# Substitutions in a helical minibinder against a Lactobacillus Smr/MutS family protein

The starting design is an 81-residue minibinder that lays two helices against its target, an Smr/MutS family protein from Lactobacillus (possibly just one domain of it). All structures and outcomes here come from computation, and none were measured at the bench.

Target: RQKQQAQRRATSASRSSRARSSLDLRGQRYEEAMVNLDRYFDTILLSGLSTVTIIHGIGTGAIRQGVQQYLKRNKHVKTYSYAPANEGGTGATIVTLK

Starting binder: SNKEAIEKLIDKQVEIVLETAELLEDDEELRFQFNDLALQFQYELVEGYEDGDVEAAEAIAEEVDRIAQEFLAKKAEKEAQ

Backbone model:
């Protein structure tokens, strides 16, 4: 039972990870967005994902800057880049994990 | 079209940034320096997309390429020492 449950969770996590490979922070207050960002990373680091996208929007740039500062300080982050044109551009940041 | 051409430049530069940072992975300081500088040029490139200015976009894309090559050369020089 425990072994089967772990196997089902691993399979579900893999499929869920592809479905949850992005986090949309648009429209959130700065403090809320940063909390949600941190919680998201806790979740995805257990998922086996190697690439995720953080959608922060353009606006005043506060959430964008907060996201990029978080990524710079996160030891599990390999690198990050703005997204391709059709994937959000400067309103989104692609993150590659170690 | 102009926008389509610029979209290809944007997408190519995303690949270059991610690949270059991966090659710099074991030098955290150099990788973060590259990332910070590259993000500034990527932002300018996407602004060029909004304006449809292909020449400006091409010039900015060339700067990202140049910076990528410069940082890889810096890494190679450090390893030779």
């Amino acid at each position: 039972r425990q072994k089967q449950q772990a196997q089902r969770r691993a399979t579900s996590a893999s499929r869920s990870s592809r479905a949850r490979s992005s986090l949309d922070l648009r429209g959130q207050r700065y403090e809320e967005a940063m909390v949600n960002l941190d919680r998201y990373f806790d979740t995805i680091l257990l998922s086996g994902l190697s690439t995720v996208t953080i959608i922060h929007g353009i606006g005043t740039g506060a959430i964008r800057q907060g996201v990029q500062q978080y990524l710079k300080r996160n030891k599990h982050v390999k690198t990050y880049s703005y997204a391709p044109a059709n994937e959000g551009g400067t309103g989104a940041t692609i993150v590659t994990l170690k | 079209s102009n926008k389509e051409a610029i979209e290809k430049l944007i997408d190519k530069q995303v690949e270059i940034v991610l690949e270059t940072a991966e090659l710099l992975e074991d030098d955290e300081e150099l990788r973060f320096q590259f990332n910070d500088l590259a993000l500034q040029f990527q932002y300018e490139l996407v602004e060029g997309y909004e304006d449809g200015d292909v020449e400006a976009a091409e010039a900015i894309a060339e700067e990202v390429d140049r910076i990528a090559q410069e940082f890889l050369a810096k890494k190679a020089e450090k390893e030779a020492q």

Binder helix 1 follows the target strand from Lys78 to Ala83 and the loop carrying Pro84 and Ala85. Helix 2 lies along the same strand and also reaches the target helix bearing Arg64, Gln68 and Lys72. Each step modifies the current lead, the best design up to that point, and is compared with it.

## Step 1: I10V/E25Q

In helix 1, binder Ile10 grazes target Ala83 and Ala85, while Glu25 rests against target Lys78. The predicted verdict on I10V/E25Q is an impaired binder. It has no reliable pose, so contacts cannot show whether the shorter side chain or the lost charge matters. The starting design remains the lead.

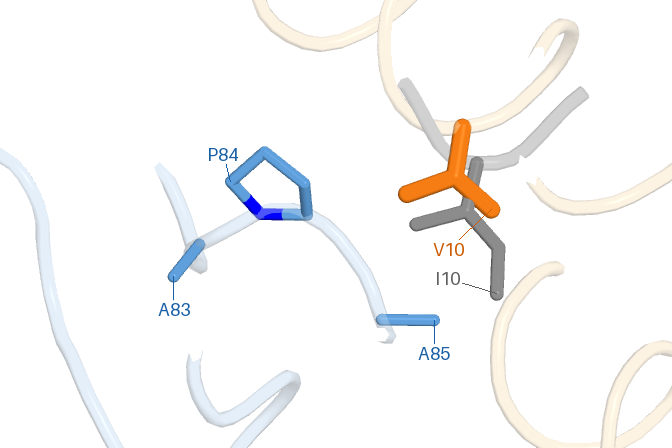
I10V near target Ala83, Pro84 and Ala85, with the old side chain gray, the new one orange and target residues blue. These views use one predicted model apiece and draw its polar contacts as dashes; the description keeps to bonds found in a majority of the models.

## Step 2: A21G

Binder Ala21, in helix 1, packs against target Thr79. If A21G is applied, predicted binding goes up sharply. Gly21 only brushes target Lys78 and Thr79, but binder Leu18 now reaches target Tyr80, Glu25 reaches Lys98, and Phe32 reaches Lys72. Binder Arg31 also loses an unfavorable approach to target Lys98.

Glycine usually costs helix stability, but here removing a methyl group probably lets the helices settle better against the strand. A21G is carried forward.

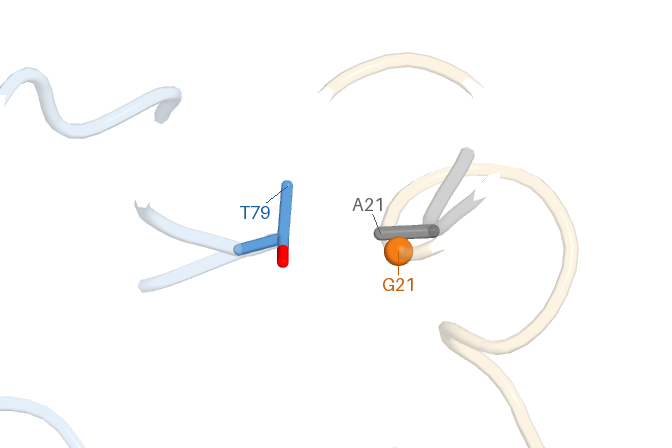
A21G beside target Thr79.

## Step 3: D11M/V17L

Binder Asp11 packs on target Pro84 and hydrogen-bonds to the Ala85 backbone, and binder Val17 touches target Ser81. Introducing D11M/V17L severely impairs modelled binding, leaving no dependable pose. Methionine is a poor replacement for a hydrogen-bonding carboxylate and leucine adds bulk, but their effects cannot be separated. Both are dropped.

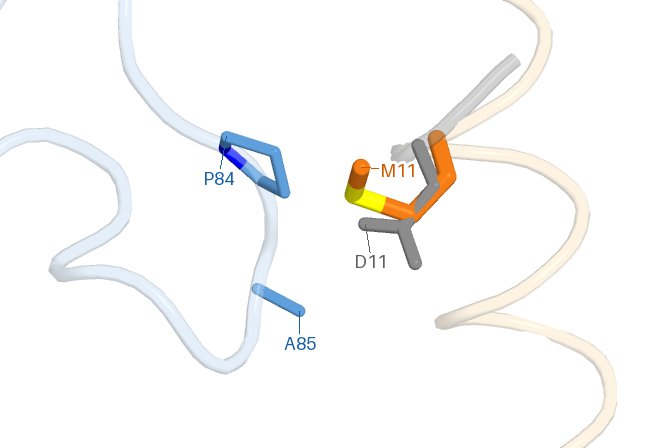
D11M laid onto the earlier design's pose, near target Pro84 and Ala85.

## Step 4: E22A

Binder Glu22, in helix 1, packs against target Lys78 and forms a salt bridge with it. With E22A in place, predicted binding is about the same as for the current lead. Alanine still touches the lysine. The bridge seems to add little, perhaps because water competes for both charges. The lead keeps Glu22.

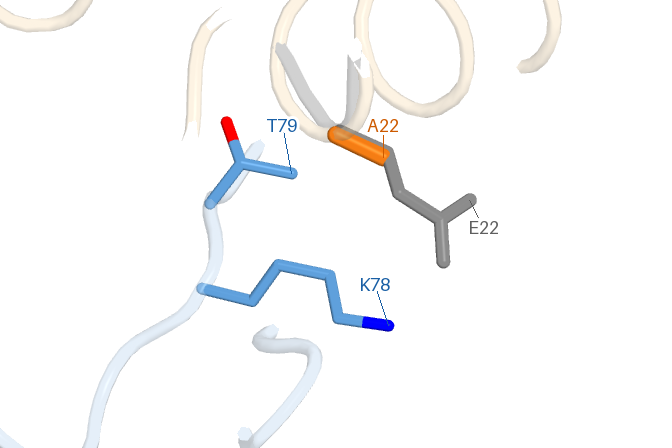
E22A beside target Lys78 and Thr79.

## Step 5: N35L

Binder Asn35, in helix 2, hydrogen-bonds to target Thr79 and the Tyr80 backbone, and also packs on Tyr80. The computed verdict on N35L is a badly impaired binder, without a trustworthy pose. Leucine is similar in size but cannot make those bonds, so it would likely cover polar strand atoms without satisfying them. Asn35 stays.

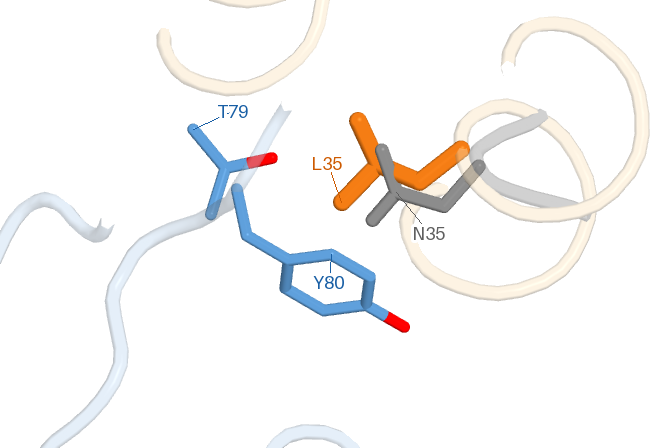
N35L laid onto the earlier design's pose, near target Thr79 and Tyr80.

## Step 6: D36W/Q42S

In helix 2, binder Asp36 forms a salt bridge with target Lys72. Binder Gln42 hydrogen-bonds to target Ser81 and the Tyr82 backbone while packing on Tyr82. If D36W/Q42S is applied, expected binding drops steeply, and no convincing pose emerges. Tryptophan removes the charge and serine is probably too short to reach the strand, so either could be responsible. Neither is kept.

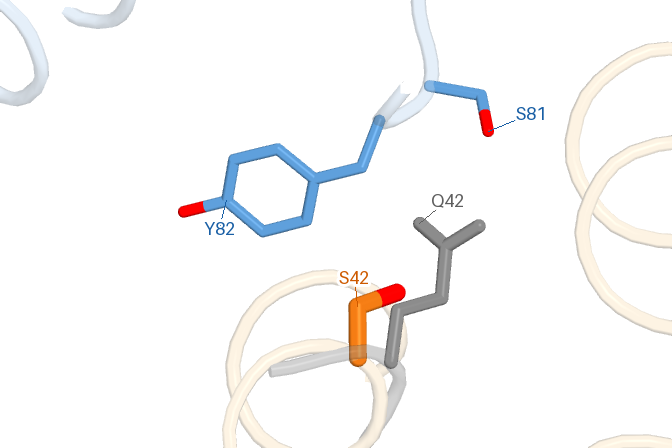
Q42S laid onto the earlier design's pose, near target Ser81 and Tyr82.

## Step 7: D36T/L39H

This step changes binder Asp36, the partner of target Lys72, along with Leu39, which packs among target Gln68, Tyr80 and Tyr82. Once introduced, D36T/L39H greatly weakens predicted binding, and the pose is uncertain. Losing the salt bridge may hurt, as may placing a polar ring in a largely aromatic patch. The lead is unchanged.

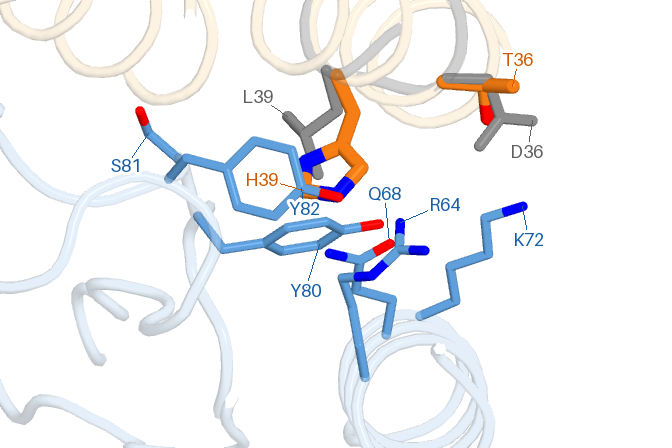
D36T/L39H laid onto the earlier design's pose, near target Arg64, Gln68, Lys72, Tyr80, Ser81 and Tyr82.

## Step 8: L18I/Y43N

Binder Leu18 lies on target Tyr80 and Ser81, and binder Tyr43, in helix 2, packs against target Arg64, Tyr82 and Thr90. With L18I/Y43N, modelled binding is far weaker than for the current lead.

Ile18 trades target Tyr80 for Thr96. Asn43 hydrogen-bonds to target Tyr82 but reaches neither Arg64 nor Thr90, and helix 1 loses packing on target Ala83 and Ala85. New salt bridges to target Lys78 and Lys98 apparently cannot offset the poorer fit, and the pair is discarded.

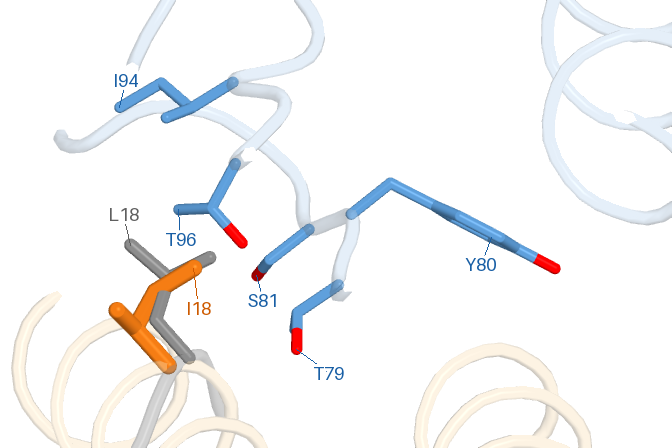
L18I among target Thr79, Tyr80, Ser81, Ile94 and Thr96.

## Step 9: E22Q/R31L

Binder Glu22 pairs with target Lys78. Binder Arg31, in helix 2, hydrogen-bonds to that lysine's backbone and packs on target Lys78 and Thr79. The predicted verdict on E22Q/R31L is a much poorer binder, with no reliable pose. Since Glu22 tolerated alanine, suspicion falls on Leu31, though it is not tested alone. The lead stands.

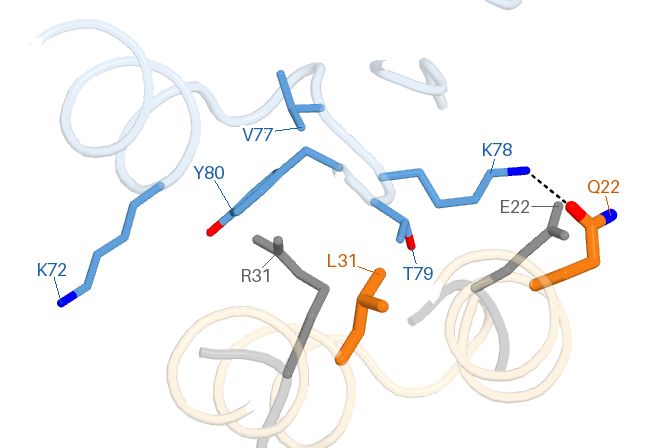
E22Q/R31L near target Lys72, Val77, Lys78, Thr79 and Tyr80.

## Step 10: L39M/V46S

Binder Leu39 contacts target Gln68, Tyr80 and Tyr82, and Val46, farther along helix 2, touches target Thr90. If L39M/V46S is applied, predicted binding goes up. Met39 packs along target Tyr80, Ser81 and Tyr82, leaving Gln68, while Ser46 only skims Thr90. Flexible methionine may follow the strand better than branched leucine, but the gain belongs to the pair. Both enter the lead.

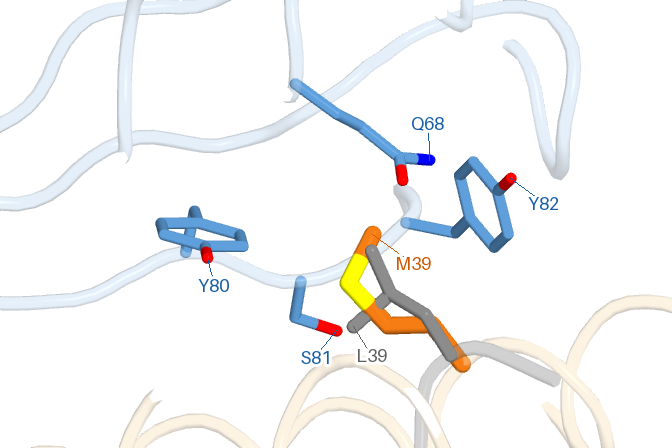
L39M among target Gln68, Tyr80, Ser81 and Tyr82.

## Step 11: R31I/F32Y

Binder Arg31 engages target Lys78 and Thr79, and its neighbor Phe32 rests on target Lys72. Introducing R31I/F32Y has essentially no effect on computed binding. Ile31 keeps only the Thr79 contact, and Tyr32 still rests on Lys72.

Binder Asn35 loses its bond to the target Tyr80 backbone. However, binder Glu25 gains a backbone hydrogen bond with target Lys78, and Glu28 a salt bridge with Lys98, which may balance the losses. The pair is not adopted.

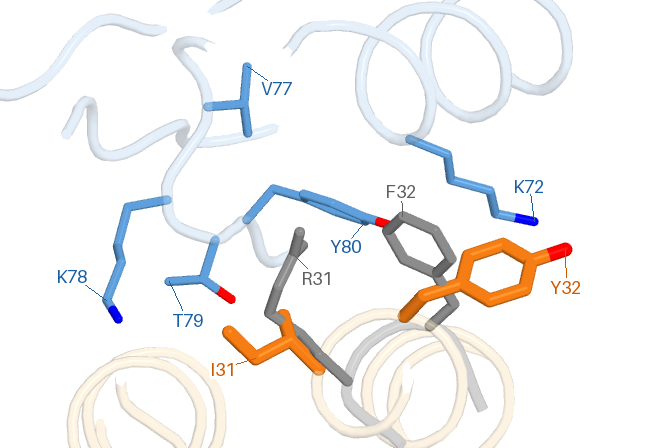
R31I/F32Y near target Lys72, Val77, Lys78, Thr79 and Tyr80.

## Step 12: V17L/E25A

Binder Val17 touches target Ser81, and Glu25 packs on target Lys78 and Lys98. With V17L/E25A, predicted binding is weaker than for the current lead. Leu17 still touches Ser81, but Ala25 hardly reaches Lys78. Binder Asn35 loses its bond to the target Tyr80 backbone, and Tyr43 comes off target Tyr82. These changes to helix 1 seem to unsettle helix 2, and neither is retained.

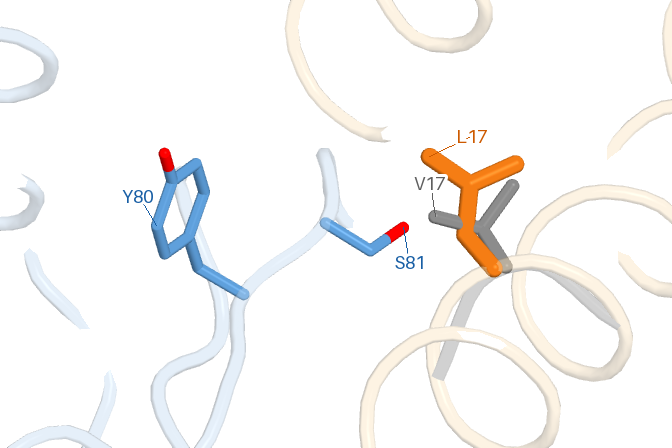
V17L beside target Tyr80 and Ser81.

## Step 13: E22A

Binder Glu22 still forms its salt bridge with target Lys78 in the current lead. The modelled verdict on E22A in this background is an equivalent binder. Ala22 makes only glancing contact with target Lys78 and Thr79, again suggesting that the bridge is dispensable. The lead is unchanged.

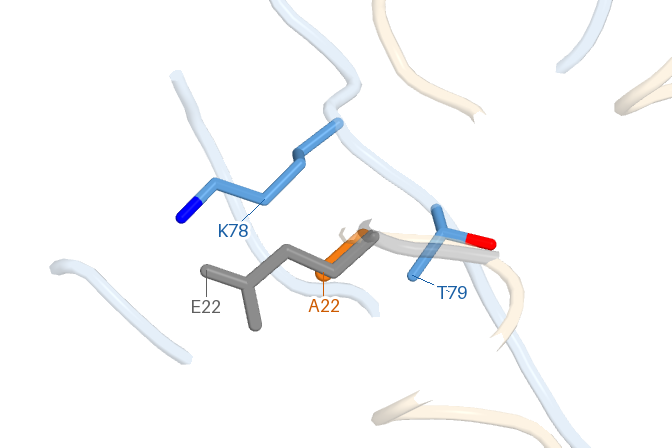
E22A next to target Lys78 and Thr79.

## Step 14: V14R/Y43R

Binder Val14, in helix 1, packs on target Ala83 and Pro84, and Tyr43 on target Arg64, Tyr82 and Thr90. If V14R/Y43R is applied, expected binding falls sharply.

Both arginines keep the old contacts. Arg14 also reaches target Tyr82, and Arg43 hydrogen-bonds to it. However, Arg43 puts positive charge beside target Arg64, and binder Gln42 loses its bond to the Tyr82 backbone. Repulsion plausibly contributes, though Arg14 may share the blame. Both are dropped.

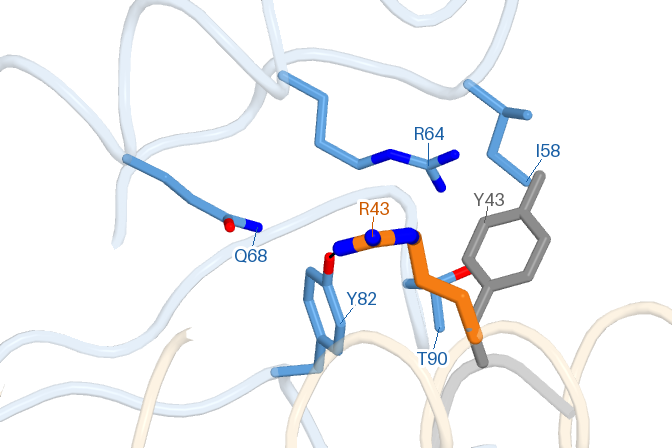
Y43R among target Ile58, Arg64, Gln68, Tyr82 and Thr90.

## Step 15: D11E/R31I

Binder Asp11 contacts target Pro84 and the Ala85 backbone, while Arg31 contacts target Lys78 and Thr79. Introducing D11E/R31I leaves predicted binding about level. Glu11 finds no steady partner, and binder Glu7 and Ile10 leave target Ala85. Ile31 packs on target Thr79, with the same new bonds from binder Glu25 and Glu28 as in step 11. Those may compensate, or the loop contacts may matter little. The lead stays.

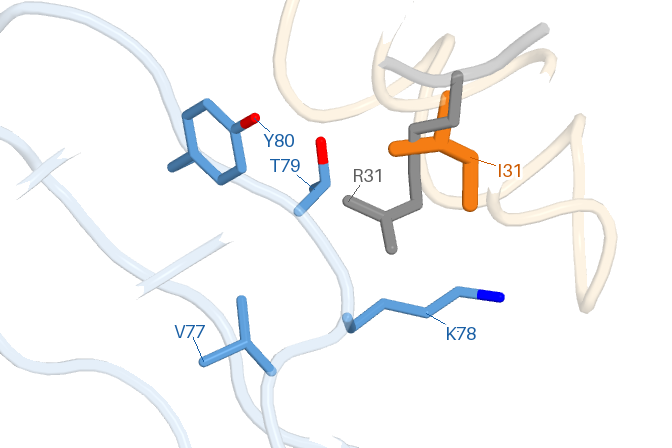
R31I near target Val77, Lys78, Thr79 and Tyr80.

## Step 16: R31W/Y43T

Binder Arg31 bonds to the target Lys78 backbone, and Tyr43 spans target Arg64, Tyr82 and Thr90. With R31W/Y43T, computed binding is much weaker than for the current lead. Trp31 packs on target Thr79 and Tyr80, but binder Asn35 loses its bond to Thr79. Thr43 scarcely reaches target Tyr82 and Thr90. Crowding at one position and a gap at the other could both contribute, and the pair is discarded.

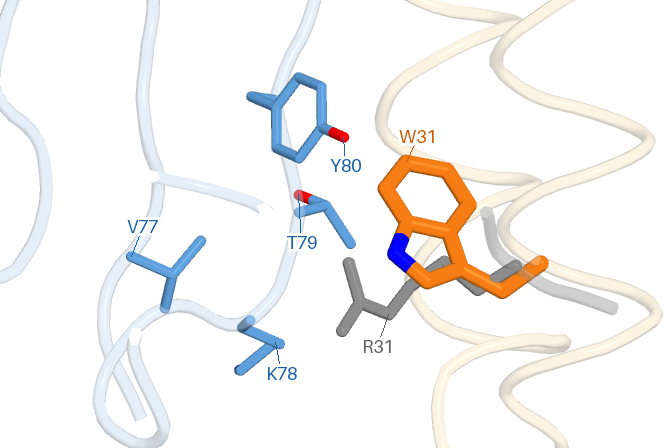
R31W near target Val77, Lys78, Thr79 and Tyr80.

## Step 17: E7N/F32Y

Binder Glu7, early in helix 1, touches target Ala85, and Phe32 touches target Lys72. The predicted verdict on E7N/F32Y is a comparable binder. Both new residues keep those contacts, which probably explains the flat result despite small shifts elsewhere. Neither is carried forward.

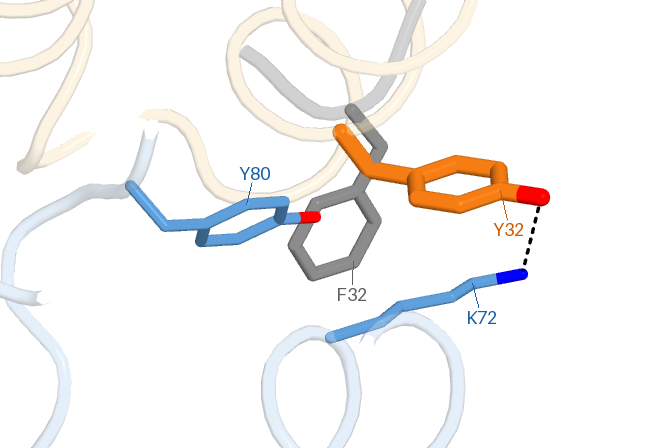
F32Y beside target Lys72 and Tyr80.

## Step 18: E25Q/F32D

Binder Glu25 packs on target Lys78 and Lys98, and Phe32 on target Lys72. If E25Q/F32D is applied, modelled binding rises. Gln25 keeps the Lys78 contact, while Asp32 stays against Lys72 and hydrogen-bonds to target Tyr80. Binder Leu18 gains target Ile94, Glu28 pairs with target Lys98, and Arg31 trades its packing on target Lys78 for a bond to the Val77 backbone.

A carboxylate plausibly suits this spot between a lysine and a tyrosine, though neither substitution is isolated. E25Q also appeared in the weaker variant of step 1, with a different partner and background. This pair becomes the lead.

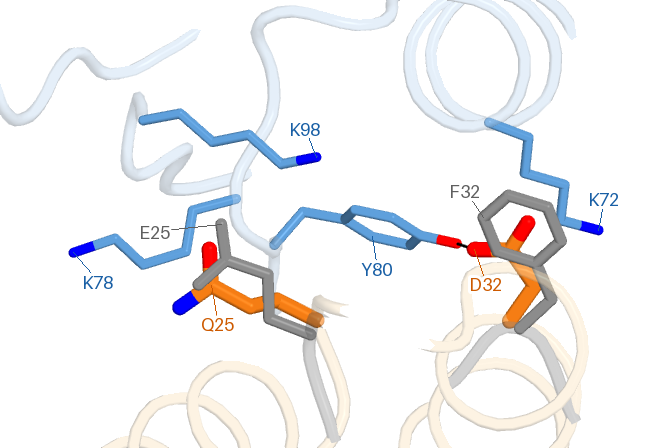
E25Q/F32D near target Lys72, Lys78, Tyr80 and Lys98.

## The resulting design

The best design overall carries A21G/E25Q/F32D/L39M/V46S. It has a confidently modelled interface and is predicted to bind far better than the start.

Final binder: SNKEAIEKLIDKQVEIVLETGELLQDDEELRDQFNDLAMQFQYELSEGYEDGDVEAAEAIAEEVDRIAQEFLAKKAEKEAQ

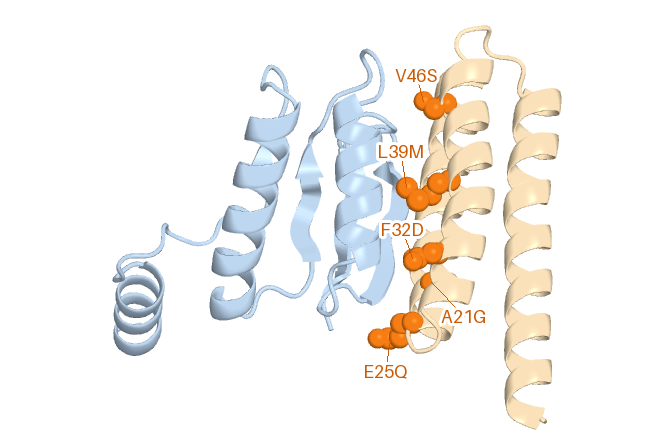
The final complex, with the target pale blue, the binder pale orange and side chains that differ from the start as orange spheres.

## What this target wants

The predictions favor a close fit along the target strand from Lys78 to Tyr82. The clearest evidence, from single substitutions, supports glycine at binder position 21 and a hydrogen-bonding asparagine at 35, both facing target Thr79.

Paired substitutions give more tentative guidance. They favor binder Leu18 and Met39 packing on the strand, Gln42 bonding to it, and an aromatic Tyr43 against target Tyr82 and Thr90. Aspartates at binder positions 32 and 36 suit the region around target Lys72. Binder positions 7 and 22 look tolerant, and position 31 accepts arginine or isoleucine.

The predictions argue against replacing binder Asn35 with leucine, and suggest avoiding shorter side chains at 42 or 43, leucine at 17, leucine or tryptophan at 31, and positive charge beside target Arg64.